# Minibinder design review: DUF3515 domain-containing protein

The target is a DUF3515 domain-containing protein.

Target sequence: MNFFRHRPRLATGLPALALLLAVSGCSSADDSAHAAVPTPDAKVTDLCRNLHKRLPDTVDGHGRNDPSPRSELTAGWGDPAIILRCGVERPALMDDPQALPVKVNGVGWAYEKRDDGTQVLTTTLRVAYVEVTLPKELAAEGASPLVDFADPVKKAIPEGIAD

Starting binder sequence: MVIEVNGIEYEVEVVDENLSFEEVLDIYKSLADDSGSFTLILYFYTPKSKKWVYIEIFPNFLR

In silico complex, binder last:
Amino acid sequence: MNFFRHRPRLATGLPALALLLAVSGCSSADDSAHAAVPTPDAKVTDLCRNLHKRLPDTVDGHGRNDPSPRSELTAGWGDPAIILRCGVERPALMDDPQALPVKVNGVGWAYEKRDDGTQVLTTTLRVAYVEVTLPKELAAEGASPLVDFADPVKKAIPEGIAD
Amino acid sequence: MVIEVNGIEYEVEVVDENLSFEEVLDIYKSLADDSGSFTLILYFYTPKSKKWVYIEIFPNFLR
């Protein structure tokens, strides 16, 4: 039986000294994402509250991890987090003739990638704008996170024109 | 596979794995034609959510 050792004798890594004490309160409460809370009118706020009640405990296999400040108009999953913001203003992307709408399981989205690789998807042809941001680390997942939003959005946010 | 509904052609693909949005857009661009309205439909299974996904991309502008 030949065994390969996974741990070569690396004495070069001396800095590990501080180490182990772990008493240093290393858990950071700052791991939750920050998301601005939208301020839509009362009608859209009520739709967003209904959406919030229907949001799943997991999205794309990631557990709930809500952003700060906490709100019924926002939600989050995973780390780095997938962030939903309900009732955002109409994004400028809606006027871009080069934009391609993407419909996922019956819910239409406008897709945009930010310079930092964050993927932004905003509902189209519904009475409120629901924004989902996907961290760049999930780029290989593509539309998979949006599958878990399809039924909640269809049930809470009617088709129509937001204004 | 190509299907036609109401005079509009749709490219329908069943894939075995997730595609990134960039890969979906690349597929669309490679199949798109200067002269055509074109709708791409992709269909795949997502194990994490245990659901079939279909994606439609079409040339209509957002509203």
């Amino acid at each position: 039986m030949n065994f390969f050792r996974h741990r070569p004798r690396l004495a070069t890594g001396l800095p590990a000294l501080a180490l182990l004490l772990a008493v240093s309160g290393c858990s950071s409460a700052d791991d939750s994402a920050h998301a601005a809370v939208p301020t839509p009118d009362a009608k859209v706020t009520d739709l967003c509250r209904n959406l919030h009640k229907r949001l799943p405990d997991t999205v794309d296999g990631h557990g709930r991890n809500d952003p700060s400040p906490r709100s019924e108009l926002t939600a989050g999953w995973g780390d780095p987090a997938i962030i939903l913001r309900c009732g955002v203003e109409r994004p400028a992307l809606m006027d871009d003739p080069q934009a391609l709408p993407v419909k996922v399981n019956g819910v239409g989205w406008a897709y945009e990638k930010r310079d930092d690789g964050t993927q932004v998807l905003t509902t189209t042809l519904r009475v409120a704008y629901v924004e989902v941001t996907l961290p760049k680390e999930l780029a290989a997942e593509g539309a998979s996170p949006l599958v878990d939003f399809a039924d909640p959005v269809k049930k809470a946010i009617p088709e129509g024109i937001a204004d | 596979m190509v299907i036609e509904v109401n005079g509009i052609e749709y490219e329908v693909e069943v894939v075995d794995e997730n595609l990134s949005f960039e890969e979906v857009l690349d597929i669309y661009k490679s199949l798109a034609d200067d002269s055509g309205s074109f709708t791409l439909i992709l269909y795949f299974y997502t194990p994490k959510s245990k659901k079939w996904v279909y994606i439609e991309i079409f040339p209509n502008f957002l509203r």

All structures and outcomes here are computed predictions, with no experimental confirmation.

## Lysine 48 to arginine

Mutating binder lysine 48 to arginine is predicted to leave the complex about as stable as before. From its loop, the lysine rests against target Asp60 and Glu141, forming a salt bridge with the latter. Arginine retains only the Asp60 contact, but its positive charge may still suit these acidic surroundings. The starting design remains the incumbent, the best so far.

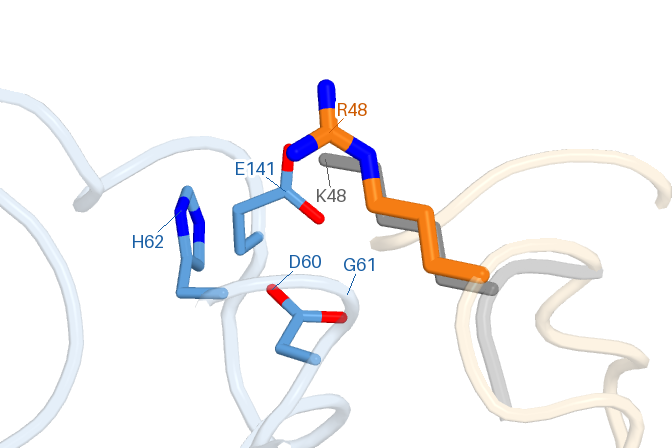
Binder lysine 48 (gray) to arginine (orange), with target Asp60, Gly61, His62 and Glu141 in blue. Throughout, dashed lines are the polar contacts of just the one model drawn; only those that persist from model to model count as bonds in the text.

## Glutamate 22 to glutamine

The glutamate 22 to glutamine mutant is expected to bind much as the incumbent does. Glu22, in the binder's first helix, hydrogen bonds to target Tyr111, whereas glutamine finds no lasting partner. That bond therefore seems dispensable, and the incumbent stands.

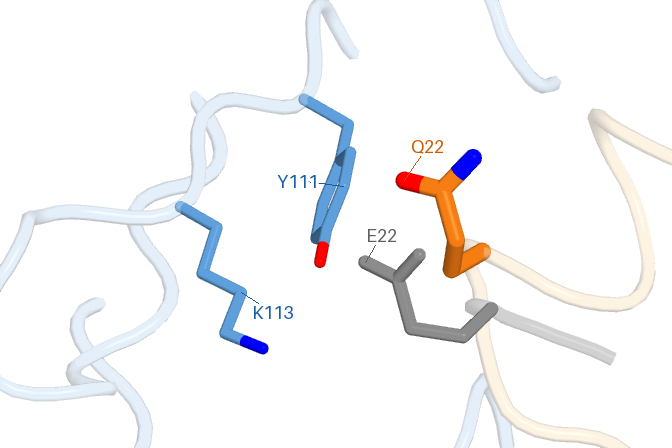
Binder glutamate 22 to glutamine, beside target Tyr111 and Lys113.

## Leucine 25 to phenylalanine

Changing leucine 25 to phenylalanine in the same helix favors predicted binding. Leucine lies against target Leu100 and Tyr111; phenylalanine keeps both and also reaches Val102. The larger ring probably covers this hydrophobic patch more fully, outweighing the loss of hydrogen bonds from binder Asn18 and Glu22 and of the contact between binder Lys48 and target Asp60. This variant becomes the incumbent.

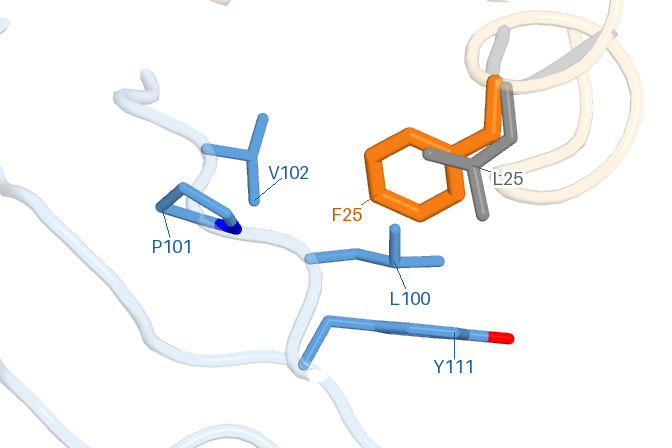
Binder leucine 25 to phenylalanine, with target Leu100, Pro101, Val102 and Tyr111.

## Tryptophan 52 to asparagine

The computed affinity with tryptophan 52 mutated to asparagine roughly equals the incumbent's. At this position in the binder's fourth strand, either residue hydrogen bonds to target Asn105 through its backbone, which likely explains why such different side chains are interchangeable. Tryptophan stays.

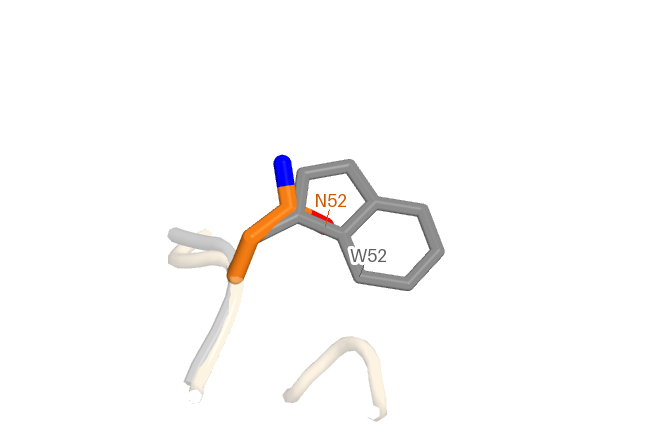
Binder tryptophan 52 to asparagine, with no target residue near enough to draw.

## Isoleucine 55 to valine

Predicted binding improves when isoleucine 55 becomes valine. Also in the fourth strand, isoleucine presses against target Ala143, while the shorter valine only grazes Val102, Lys103 and Ala143.

Elsewhere, binder Asn18 and Ser49 gain hydrogen bonds to target Ser144 and Asp148, respectively, and binder Lys48 returns to target Asp60. In exchange, binder Phe21 loses target Leu146 and binder Phe25 loses target Val102. A smaller side chain may let the surrounding interface settle more comfortably. Valine is carried forward.

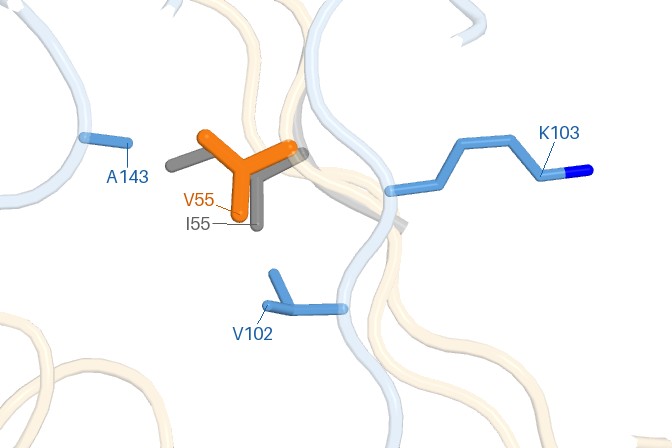
Binder isoleucine 55 to valine, with target Val102, Lys103 and Ala143.

## Lysine 48 to arginine, revisited

After lysine 48 is mutated to arginine in the new incumbent, modelled affinity is about the same. Both residues now touch target Asp60 and form a salt bridge with Glu141, so either positive group appears to serve. Binder Asn60 loses its contacts with target Asp96, Ala99 and Pro101 at no evident net cost. Lysine is retained.

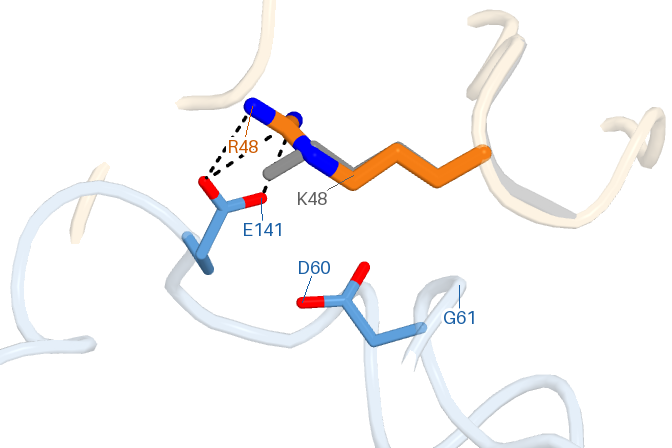
Binder lysine 48 to arginine, with target Asp60, Gly61 and Glu141.

## Phenylalanine 58 to tyrosine

Mutating phenylalanine 58 to tyrosine leaves the predicted stability of the complex essentially unchanged. In this binder loop, both rings lie against target Pro101 and Lys103, and the added hydroxyl makes no hydrogen bond to the target. New contacts from binder Glu22 to target Lys113 and from binder Arg63 to target Met94 bring no clear benefit, and the variant is set aside.

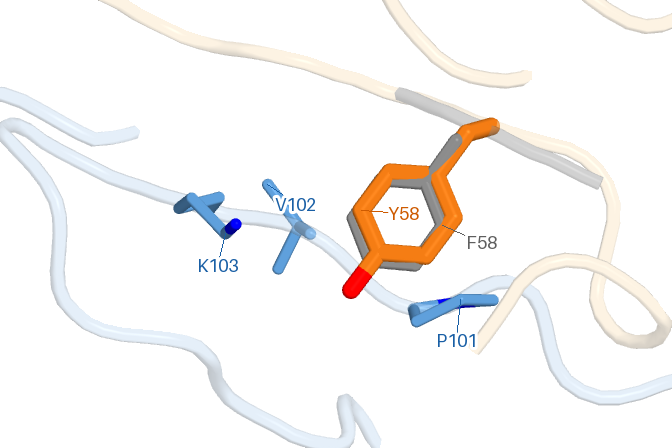
Binder phenylalanine 58 to tyrosine, with target Pro101, Val102 and Lys103.

## Valine 55 to tryptophan

The valine 55 to tryptophan mutant is expected to bind less avidly than the incumbent. Where valine makes only glancing contact, the indole leans on target Gly142 and Ala143. Binder Phe21 and Ile57 both lose target Val102, although binder Phe25 regains it. Together with the isoleucine result, this suggests that bulk here disturbs the neighboring packing. Valine stays.

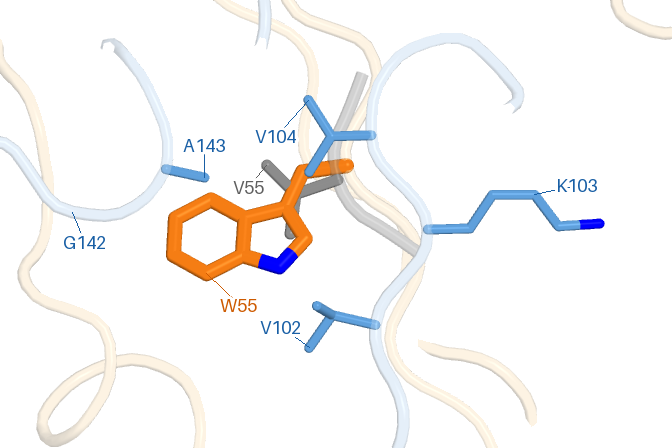
Binder valine 55 to tryptophan, with target Val102, Lys103, Val104, Gly142 and Ala143.

## Phenylalanine 21 to arginine

Changing phenylalanine 21 to arginine in the binder's first helix strongly disfavors predicted binding. The ring nestles among target Val102, Tyr111, Leu121, Gly142 and Ala143. The variant cannot be placed reliably on the target, so its contacts are unknown, but burying a charge in this largely nonpolar site is a likely cause. The mutation is dropped.

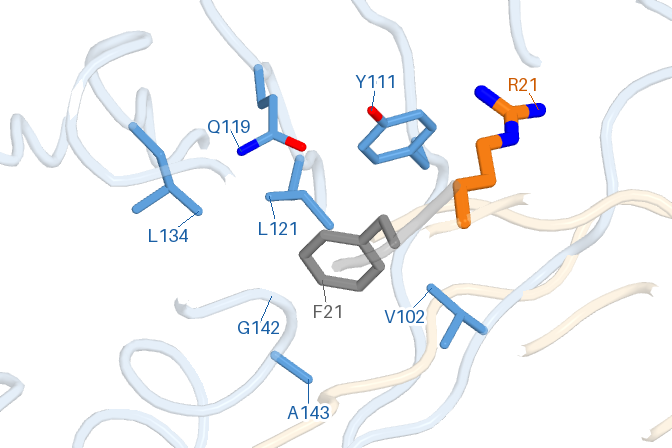
Binder phenylalanine 21 to arginine, overlaid on the incumbent's pose, with target residues including Val102, Tyr111, Leu121 and Ala143.

## Lysine 51 to leucine

The predicted affinity with lysine 51 mutated to leucine trails the incumbent's by a wide margin. This lysine in the binder's fourth strand both rests on target Val147 and forms a salt bridge with target Asp148. Leucine could supply nonpolar contact but cannot pair with the acid. The lost charge is a plausible cause, though the variant has no dependable binding geometry to confirm it. Lysine stays.

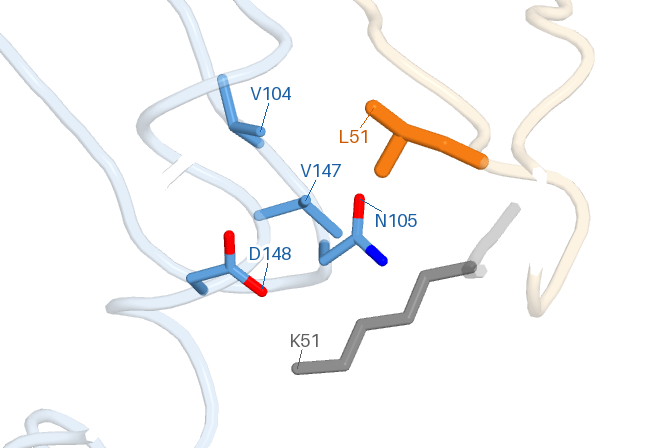
Binder lysine 51 to leucine, overlaid on the incumbent's pose, with target Val104, Asn105, Val147 and Asp148.

## Glutamate 22 to alanine

Modelled binding is impaired when glutamate 22 becomes alanine. In this incumbent, the glutamate forms a salt bridge with target Lys113. Alanine makes no persistent contact, and binder Asn60 also loses its hold on the target. Glutamine is tolerated in the starting design, which lacks this bridge, so the penalty could reflect the loss of either the charge or a long polar side chain. Glutamate is kept.

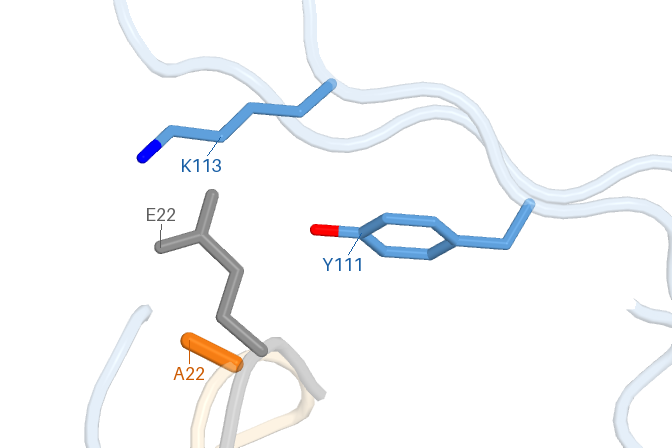
Binder glutamate 22 to alanine, beside target Tyr111 and Lys113.

## Lysine 48 to methionine

After lysine 48 is mutated to methionine, computed affinity is lower. Methionine touches target Asp60 and Gly61 but cannot form the salt bridge with Glu141, and binder Asn18 also loses contact with that glutamate. Since arginine is tolerated with or without the bridge, positive charge near these acids seems to matter more than one exact pairing. The incumbent stands.

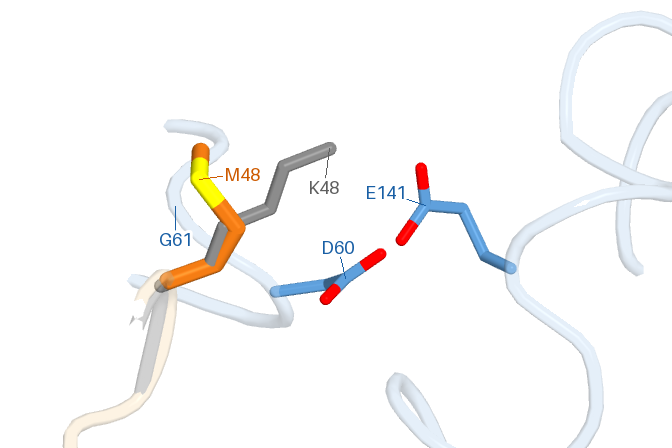
Binder lysine 48 to methionine, with target Asp60, Gly61 and Glu141.

## Arginine 63 to glutamine

Mutating arginine 63 to glutamine is predicted to leave the complex about as stable as the incumbent's. Neither side chain engages the target consistently from the binder's C-terminus, so the charge probably adds little there. The mutation is not adopted.

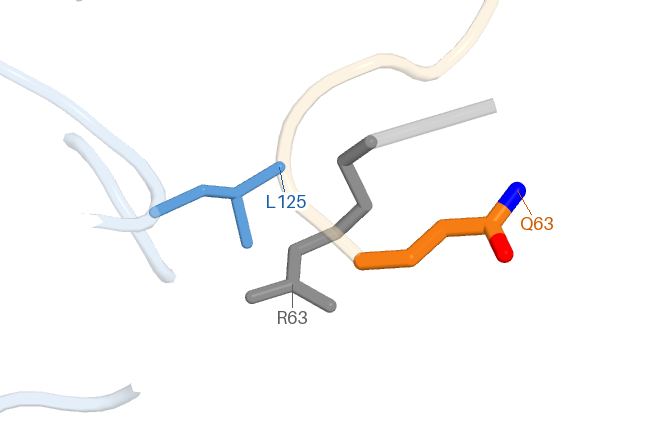
Binder arginine 63 to glutamine, with target Leu125.

## Phenylalanine 44 to isoleucine and glutamate 56 to aspartate

The variant combining phenylalanine 44 to isoleucine with glutamate 56 to aspartate is expected to bind far less avidly than the incumbent. Phe44, in the binder's third strand, just brushes target Ser144, while isoleucine has no lasting contact. In the fourth strand, aspartate preserves glutamate's packing and backbone pairing with target Lys103.

Binder Asn18, Trp52 and Asn60 lose hydrogen bonds to the target, although new packing appears elsewhere. This variant alone cannot divide the blame between the mutations, and neither is kept.

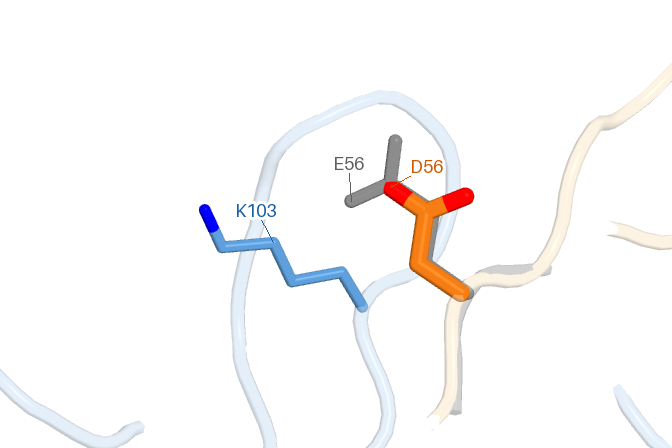
Binder glutamate 56 to aspartate, beside target Lys103.

## Phenylalanine 44 to methionine

Changing phenylalanine 44 to methionine on its own strongly disfavors predicted binding. The light touch on target Ser144 disappears, as does a hydrogen bond from binder Asn60 to target Pro97, while binder Asn18, Phe21 and Thr46 gain contacts. These shifts do not explain so large a penalty. The ring may support the binder's own fold, which would also fit the result with isoleucine. Phenylalanine stays.

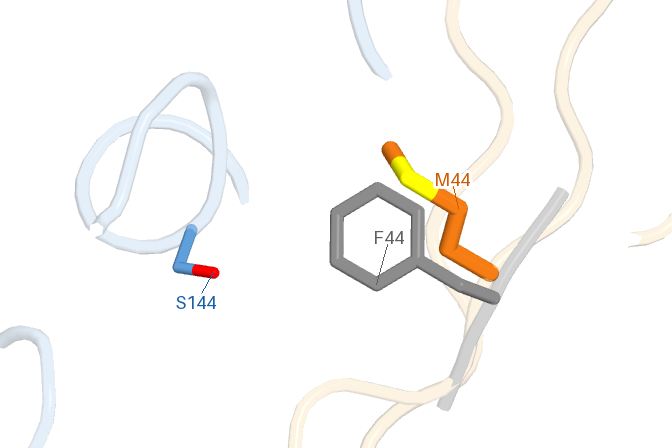
Binder phenylalanine 44 to methionine, beside target Ser144.

## Valine 12 to isoleucine

The predicted affinity with valine 12 mutated to isoleucine exceeds the incumbent's. Neither residue makes sustained contact with the target from the binder's second strand, and the only addition is binder Arg63 against target Pro101. The extra carbon might improve internal packing, but the contacts leave the cause unclear. This variant becomes the incumbent.

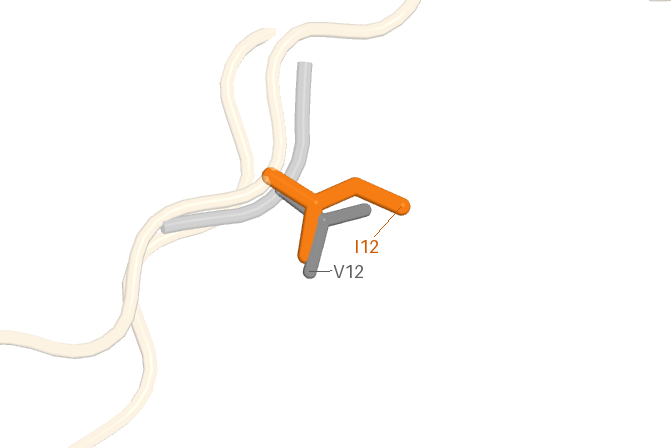
Binder valine 12 to isoleucine, with no target residue near enough to draw.

## Tyrosine 54 to glutamate and isoleucine 57 to valine

Modelled binding improves when tyrosine 54 to glutamate is combined with isoleucine 57 to valine, both in the binder's fourth strand. Glutamate keeps the backbone hydrogen bonds with target Asn105 but gives up tyrosine's packing against it. Isoleucine sits on target Leu100 and Val102, whereas valine only skims these and Pro101.

Binder Phe25 regains target Val102, perhaps because valine leaves it room, and binder Asn60 loses target Pro101. Neither mutation can be credited separately, and both are carried forward.

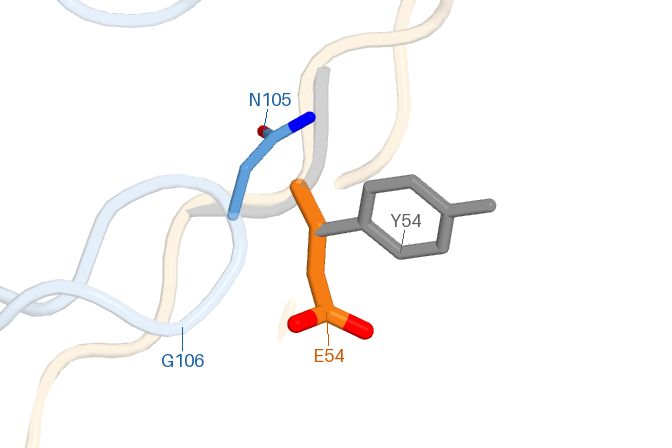
Binder tyrosine 54 to glutamate, with target Asn105 and Gly106.

## Valine 24 to serine and phenylalanine 58 to leucine

After mutating valine 24 to serine and phenylalanine 58 to leucine, predicted affinity is far lower. Binder Val24 has no regular target partner, while binder Phe58 rests on target Pro101 and Lys103. The variant yields no trustworthy arrangement of the complex. Serine might weaken the first helix, leucine might be a poor substitute for the flat ring, or both. Neither is adopted.

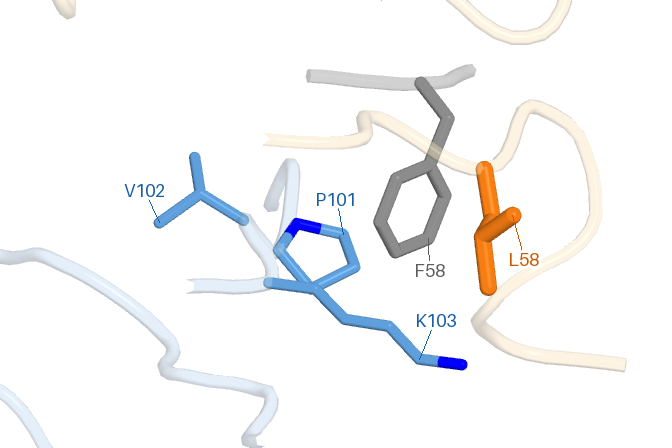
Binder phenylalanine 58 to leucine, overlaid on the incumbent's pose, with target Pro101, Val102 and Lys103.

## The final design and what the target favors

The best design overall is: MVIEVNGIEYEIEVVDENLSFEEVFDIYKSLADDSGSFTLILYFYTPKSKKWVEVEVFPNFLR

It carries valine 12 to isoleucine, leucine 25 to phenylalanine, tyrosine 54 to glutamate, isoleucine 55 to valine and isoleucine 57 to valine. It is predicted to bind far better than the starting design, through a confidently modelled interface.

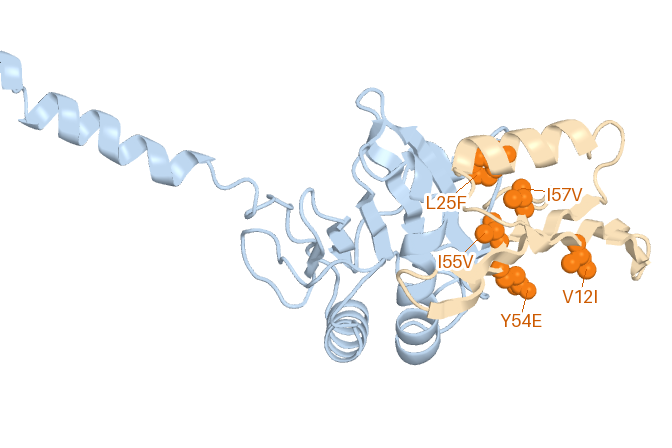
The final complex, with the target pale blue, the binder pale orange and side chains that differ from the start as orange spheres.

The predictions favor aromatic rings at binder positions 21 and 25, covering the hydrophobic surface around target Leu100, Val102, Tyr111 and Leu121. Either phenylalanine or tyrosine suits binder position 58, against target Pro101 and Lys103. Binder positions 52, 54 and 56 bond to target Asn105 and Lys103 through the backbone, and the first two accept quite different side chains. Compact valine is preferred at binder position 55 and also suits 57, at least alongside Glu54.

Around this core, the predictions favor complementary charges: lysine or arginine at binder position 48 near target Asp60 and Glu141, binder Lys51 against target Asp148, and binder Glu22 against target Lys113. They also favor binder Phe44 and Ile12, despite little or no direct contact. They argue against a charge at binder position 21, bulk at 55, removing the ring at 44, and replacing the salt-bridging residues with nonpolar ones.